The target is a DUF1801 domain-containing protein from the Bacteroidota/Chlorobiota group.

Target sequence: MTILDQYLKTIPASHHELVQFLDSVITGAAPMLTSSLKWSNLTYGASKNACAIVTHKNHVNLQFFQGAHLNDPQSLLMGTGKDMRHIKYASVDEIDAEYVAILLHQAISR

Starting nanobody, numbered sequentially along the chain: QVQLQESGGGLVMTGGSLRLSCAVSGRYVFPFGMAWFRQAPGKEREFVSGMTFVDKNTYSADSVKDRFTISRDKTKNTVYLQMNSLKPEDTAVYYCAAPARYPLVVSTTPGDYDYWGQGTQVTVSS

Structure prediction before any mutation:
Amino acid sequence: MTILDQYLKTIPASHHELVQFLDSVITGAAPMLTSSLKWSNLTYGASKNACAIVTHKNHVNLQFFQGAHLNDPQSLLMGTGKDMRHIKYASVDEIDAEYVAILLHQAISR
Amino acid sequence: QVQLQESGGGLVMTGGSLRLSCAVSGRYVFPFGMAWFRQAPGKEREFVSGMTFVDKNTYSADSVKDRFTISRDKTKNTVYLQMNSLKPEDTAVYYCAAPARYPLVVSTTPGDYDYWGQGTQVTVSS
């Protein structure tokens, strides 16, 4: 049983497709990252945490731990914390996989 | 899985043009690159042209680089191969292929591609 499968068991089935697609984008764009469950969220990292999938009742967030420091020309990152930002998704169709890859590559050490 | 559907093949005269399309879709996988390969009867499958989607790198085999152009419509998630100045030696079944892994460069090796379409026939007559 994968970490993704374990995470899916903890969230509503209505979000499974969205979370599965986000996972495929993250693992496809950044295969050096490993996943784990941290704070009940599907968290991706190497030496440091890069991003996490955070599921809420009506939406799914892609959270970037250093999001305030990323170049975000489309202004998709939301949040008011010191460092953390997120993108909010309600459906698979809202995911711009190429833009997620651009943000993610900034978030990891290159 | 990624689903690939080629279209646009057919019969064309020497010197003519065709545009091949590859509709790329995936329920649980998003490919970040795509390539066209071709196979003539009795020959090995050979690389034609490919691209990466994020860095937008393109690369084409020397035999076609002045005549074939690869492009992508992101909104339709469709990749095209514009084939101009066609020659009889371009006759082949053309396949689109996509990698499961993020492509750092355009690979010319069929084994680096995990998903393949069914192919579309291009026939160039004298």

Every structure and binding outcome here is a computational prediction, not a measurement.

For predicted binding, is the Val29→Thr + Ala100→Thr variant an upgrade or a downgrade?

Result: An upgrade, and both changes are kept. Binder position 29, in CDR1, only grazes target Ser24 as either valine or the more polar threonine. Position 100, in CDR3, makes no lasting contact either way, so the contacts leave the gain unexplained.

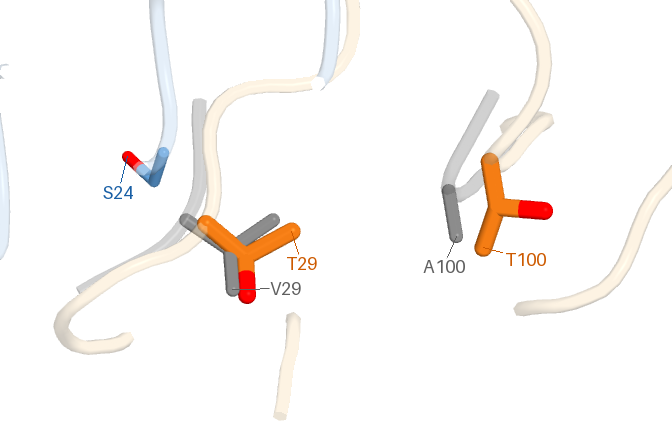
Val29→Thr + Ala100→Thr near target Ser24, with old side chains gray, new ones orange and target residues blue. Dashes in these pictures mark polar contacts in a single prediction; the description keeps to bonds found in a majority of the models.

Can Tyr28→Thr + Phe30→Trp + Phe53→His out-bind the best design so far in the model?

Result: No, it falls far short, with no reliable placement on the target. Before the changes, binder Tyr28 lies against target Glu17 and Gln20, Phe30 against Phe21, Ala97 and Glu98, and CDR2's Phe53 against Glu98. Shrinking, enlarging and adding polarity to these side chains all at once probably spoils the fit.

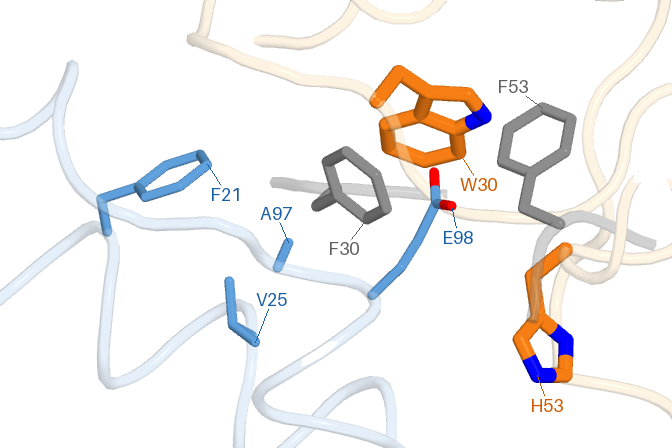
Phe30→Trp and Phe53→His overlaid on the earlier pose, with target Phe21, Val25, Ala97 and Glu98.

Would Phe53→Arg + Tyr102→Asn make a better predicted binder?

Result: Probably not; it looks much worse, and its position is uncertain. Arginine could in principle pair with target Glu98, but the variant gives up the ring resting there and the CDR3 ring that covers target Ala29 and His105.

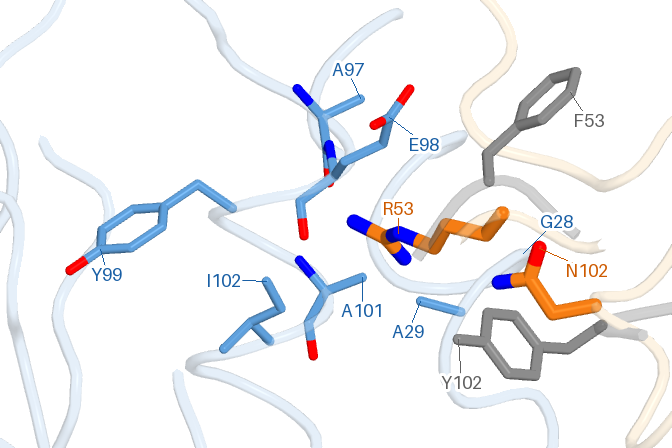
Phe53→Arg + Tyr102→Asn on the earlier pose, near target Ala29 and Glu98.

Is Phe32→Thr + Tyr102→Met a predicted upgrade or downgrade?

Result: A large downgrade, with no dependable binding arrangement. Binder Phe32, in CDR1, normally covers target Gly28, Ala29, Glu98 and Ala101. Glycine and alanine leave room on a helix for a broad ring, which threonine probably cannot fill. Flexible methionine may likewise be a poor substitute for Tyr102.

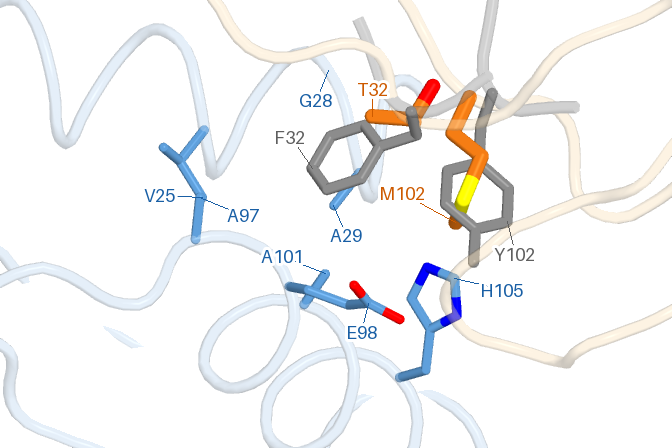
Phe32→Thr + Tyr102→Met beside target Gly28, Ala29, Ala101 and His105.

Can Arg27→Tyr + Tyr28→Phe + Phe32→Met beat the best design so far on predicted binding?

Result: No, it trails badly and cannot be placed with confidence. The binder loses the charge behind Arg27's salt bridge to target Glu17, along with Tyr28's hydroxyl and Phe32's ring. Any of these could matter.

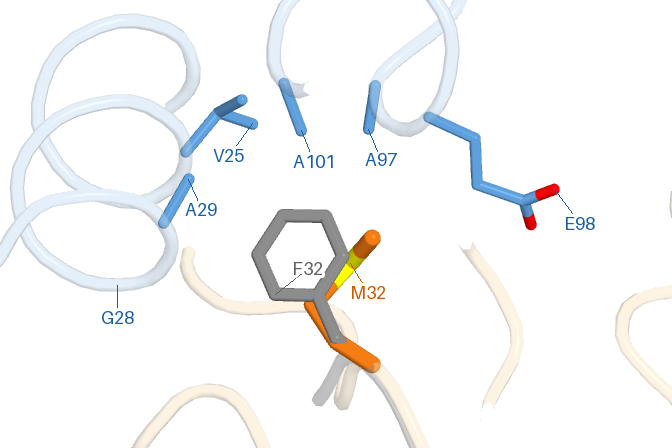
Phe32→Met superimposed on the earlier pose, by target Gly28, Ala29 and Ala101.

Would Tyr28→Val + Phe32→Pro be expected to improve the binder?

Result: Probably not; it looks far worse, and no trustworthy pose emerges. Valine offers less surface to target Glu17 and Gln20. Proline replaces the ring over target Gly28 and Ala29, and may also distort CDR1.

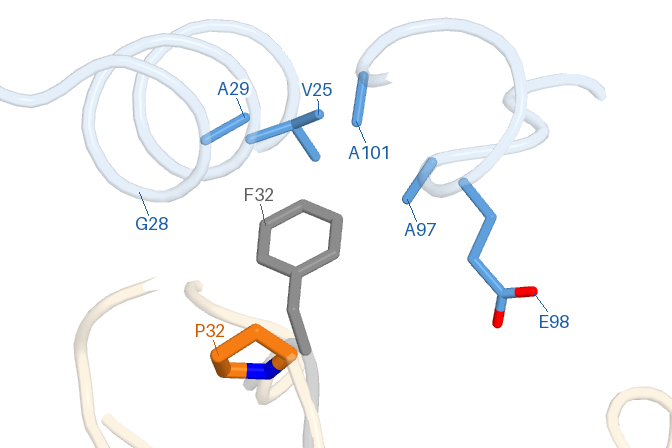
Phe32→Pro on the earlier pose, facing target Gly28, Ala29 and Ala101.

For modelled binding, is Phe30→Tyr + Leu104→Ala an upgrade or a downgrade?

Result: An upgrade, and both changes carry forward. Binder Tyr30 retains the packing on target Phe21, Ala97 and Glu98 and also reaches Val25. It hydrogen-bonds to Glu98, presumably through its hydroxyl, and backbone to backbone with Ser24. These gains may outweigh the loss of binder Arg27's salt bridge. CDR3 position 104 has no steady contact, but could contribute indirectly.

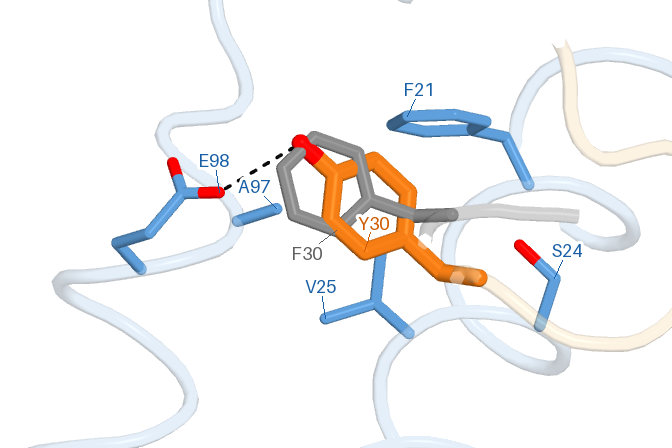
Phe30→Tyr among target Phe21, Ser24, Val25, Ala97 and Glu98.

Can Tyr30→Phe + Arg101→Gln out-bind the new best design in the prediction?

Result: No, it falls short. Binder Phe30 still rests on target Phe21, Ala97 and Glu98, but the Val25 contact and the hydrogen bonds are gone. Neither residue at CDR3 position 101 touches the target consistently, though that change may share the blame.

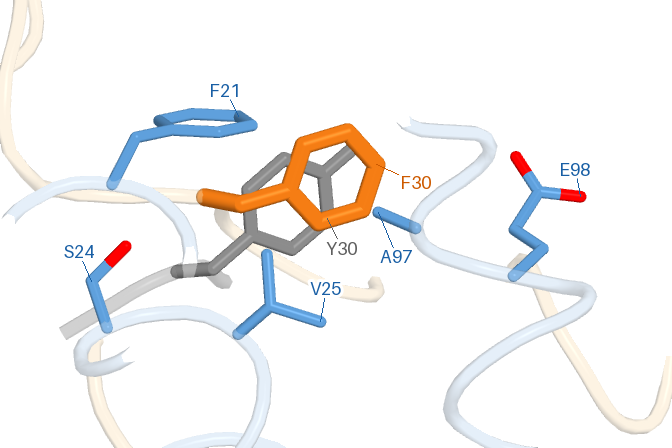
Tyr30→Phe with target Phe21, Ser24, Val25, Ala97 and Glu98.

Would Tyr28→Phe + Tyr30→Asn + Tyr102→Met improve predicted binding?

Result: Probably not; it looks much worse, with no settled position. Binder Tyr28 only brushes target Ser24 at this stage, so the likelier costs are small, polar asparagine at the largely hydrophobic Phe21 and Val25 patch, and the missing ring over target His105.

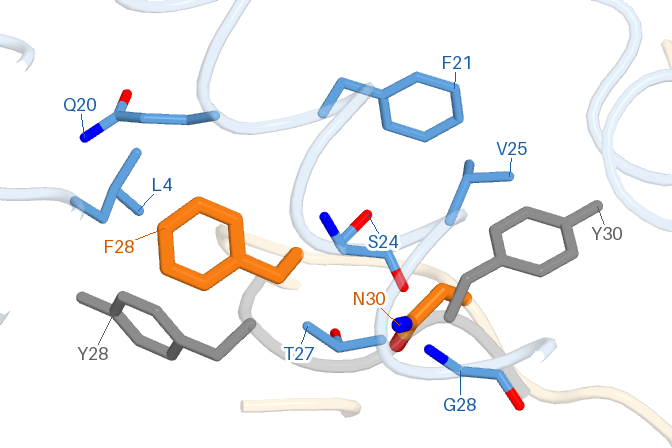
Tyr28→Phe and Tyr30→Asn overlaid on the earlier pose, near target Gln20, Phe21, Ser24 and Val25.

Is Tyr30→Phe + Phe32→Lys a computed upgrade or downgrade?

Result: A steep downgrade, without a credible pose. Phenylalanine at binder position 30 has docked well before, so suspicion falls on lysine, which would bring a charge to the nonpolar surface of target Gly28, Ala29, Ala97 and Ala101.

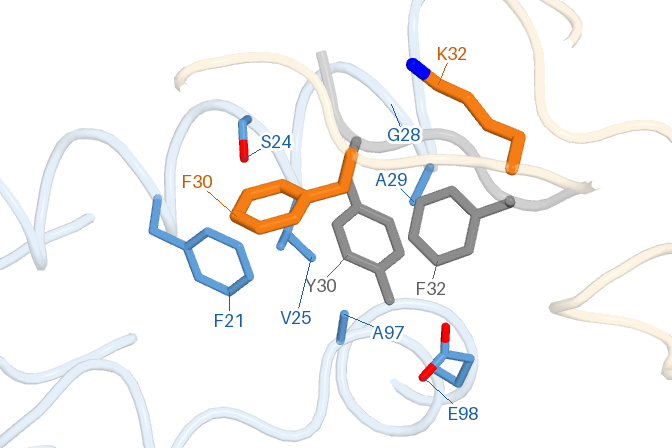
Tyr30→Phe + Phe32→Lys on the earlier pose, with target Phe21, Gly28, Ala29 and Ala97.

Is Thr29→Arg + Tyr102→Lys predicted to out-bind the best design so far?

Result: No, it falls well short. Binder Arg29, like threonine, only skims the target. Lys102 still lies against target Ala29 and His105 and adds a backbone hydrogen bond with Gly28, while binder Arg101 gains contact with target Pro31. The contacts do not explain the drop; perhaps lysine covers this surface less well than a ring.

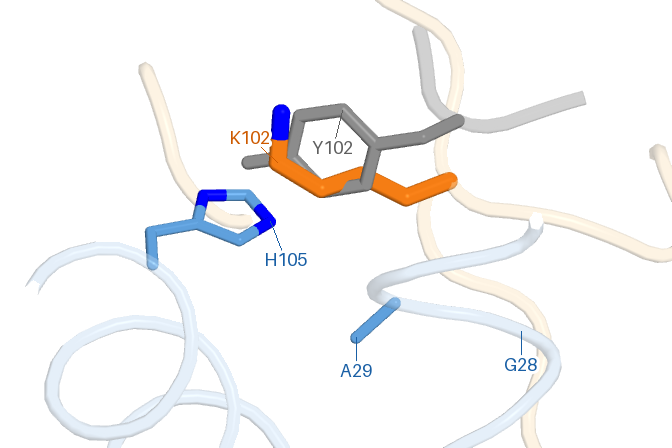
Tyr102→Lys beside target Gly28, Ala29 and His105.

Would Tyr30→Val + Phe32→Tyr make the binder better in the model?

Result: Probably not; it looks far worse, and its placement is unreliable. Valine is probably too short to span target Phe21, Val25 and Ala97. Binder Tyr32 keeps a ring, but its hydroxyl may fit poorly among the target's alanines.

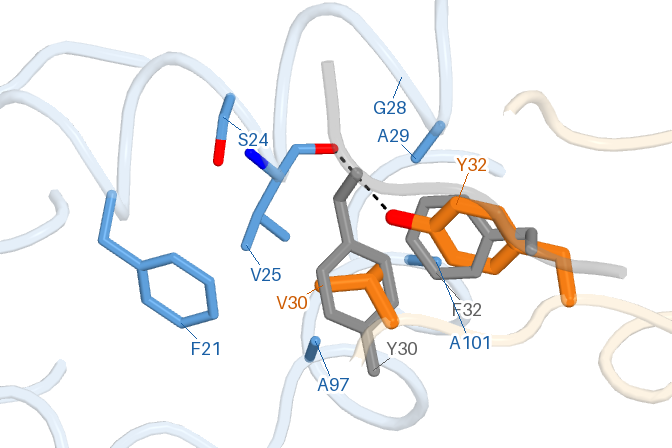
Tyr30→Val + Phe32→Tyr near target Phe21, Val25, Ala29 and Ala97.

For expected binding, is Tyr30→Trp + Phe53→Val an upgrade or a downgrade?

Result: A large downgrade, with no convincing pose. Tryptophan may be too bulky where binder Tyr30 fits between the target's helices, and valine offers target Glu98 less surface than Phe53. Both tryptophan variants also alter position 53, so the effects cannot be separated.

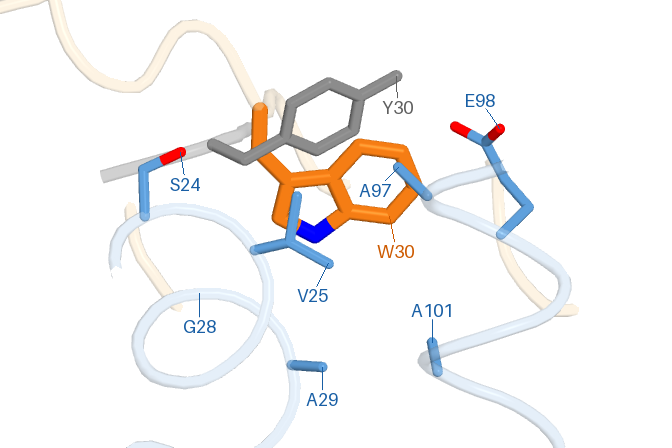
Tyr30→Trp superimposed on the earlier pose, by target Ser24, Val25, Ala97 and Glu98.

Can Tyr30→Phe + Met34→Ala + Pro103→Leu out-bind the best design so far in the prediction?

Result: Yes, it can, and all three changes are kept. Binder Phe30 gives up the hydrogen bond to target Glu98, yet holds all of tyrosine's packing and a backbone hydrogen bond to Ser24. Binder Arg27 regains its salt bridge with target Glu17, and Phe32 trades target Glu98 and Ala101 for Val25. Positions 34 and 103 make no lasting contact but may reshape CDR1 and CDR3. Evidently the hydroxyl at position 30 is dispensable in this setting.

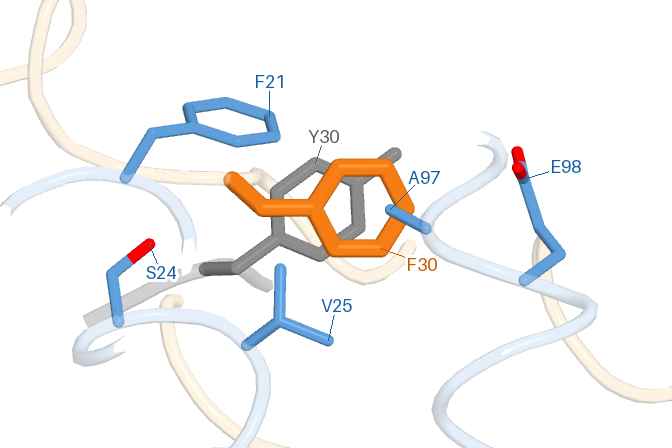
Tyr30→Phe amid target Phe21, Ser24, Val25, Ala97 and Glu98.

Would Pro31→Val + Asn57→Glu + Arg101→Gln improve modelled binding?

Result: Probably not; it looks worse. Binder Arg101 now rests on target Gly28, which glutamine hardly reaches. Positions 31 and 57 make no steady contact, but CDR1's contacts shift, perhaps through losing proline's rigidity. Binder Tyr28 leaves target Gln20 for Phe21 and Val92 and hydrogen-bonds to Glu17, while Arg27 loses its packing on Glu17 and Phe30 its bond to Ser24.

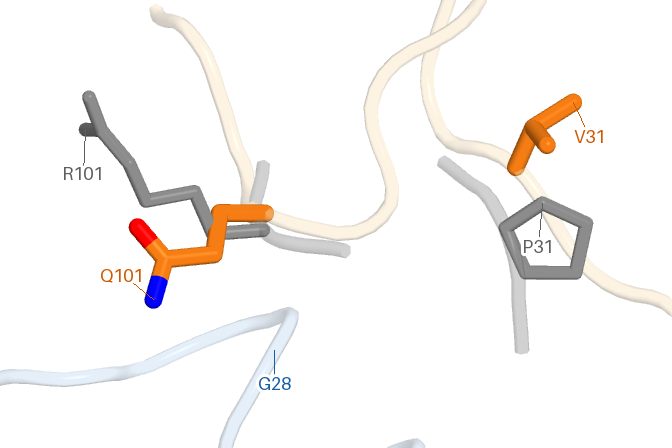
Pro31→Val and Arg101→Gln, shown with target Gly28.

Is Tyr28→Phe + Phe32→Glu a predicted upgrade or downgrade?

Result: A severe downgrade, with no reliable placement. Binder position 28 keeps a ring for target Glu17 and Gln20. The likelier problem is glutamate, which would put a negative charge against target Val25, Gly28 and Ala29, near the acidic Glu98.

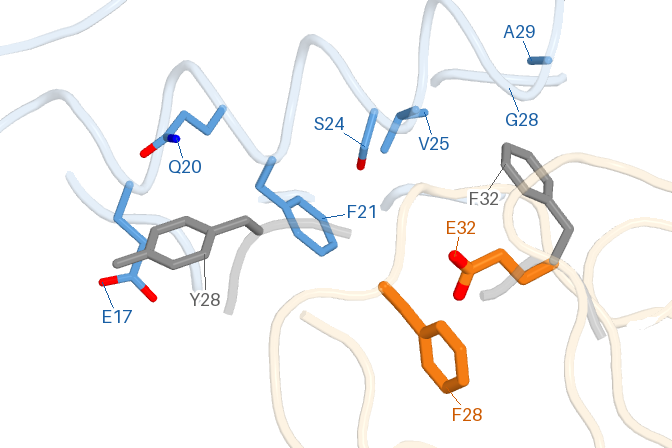
Tyr28→Phe + Phe32→Glu on the earlier pose, with target Glu17, Gln20, Val25, Gly28 and Ala29.

Can Arg27→Tyr + Phe30→Thr surpass the best design so far in computed binding?

Result: No, it falls far short. Binder Tyr27 still touches target Glu17, with a hydrogen bond replacing the salt bridge. Thr30 merely brushes target Phe21, Ser24, Val25 and Ala97. Binder Phe32 swaps target Val25 for Ala101, while Phe53 and Val54 lose their packing on Glu98 and Ala101 respectively, suggesting that the ring at position 30 helps seat its neighbours.

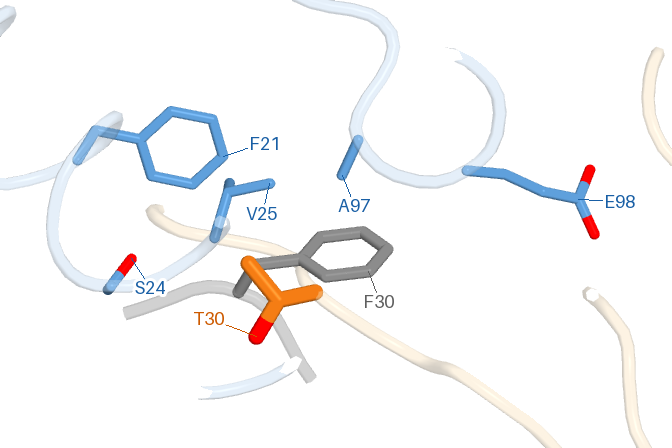
Phe30→Thr facing target Phe21, Ser24, Val25, Ala97 and Glu98.

The best design overall carries Val29→Thr + Met34→Ala + Ala100→Thr + Pro103→Leu + Leu104→Ala. It has a confidently modelled interface and is predicted to bind far better than the start.

Final sequence: QVQLQESGGGLVMTGGSLRLSCAVSGRYTFPFGAAWFRQAPGKEREFVSGMTFVDKNTYSADSVKDRFTISRDKTKNTVYLQMNSLKPEDTAVYYCAAPTRYLAVVSTTPGDYDYWGQGTQVTVSS

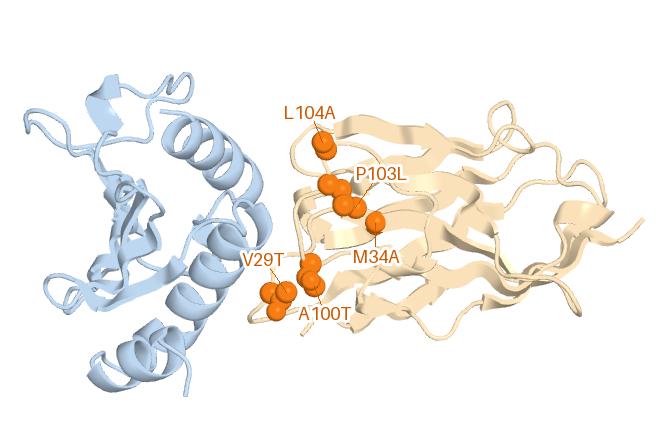
The final complex, with the target pale blue, the binder pale orange and side chains that differ from the start as orange spheres.

What does this target want from a binder? The predictions favor aromatic rings on its helical face: phenylalanine or tyrosine at binder position 30 against target Phe21, Val25, Ala97 and Glu98, phenylalanine at 32 over Val25, Gly28 and Ala29, and tyrosine at 102 over Ala29 and His105. Binder Tyr28 covers target Glu17 and Gln20, while Phe53 and Val54 lie against Glu98.

The favored design also meets the target's acids with positive charge: binder Arg27 pairs with Glu17, and framework Arg72 and Lys74 with Glu98, the lysine also reaching Asp96. Binder Arg101, on target Gly28, seems worth keeping.

The predictions argue against small or oversized residues at binder position 30, charge at 32, and replacing Tyr28, Phe32, Phe53 or Tyr102, although no change is tested alone. All the changes in the final design lie at positions with little or no target contact, so the predictions favor preserving the rings and tuning the loops around them.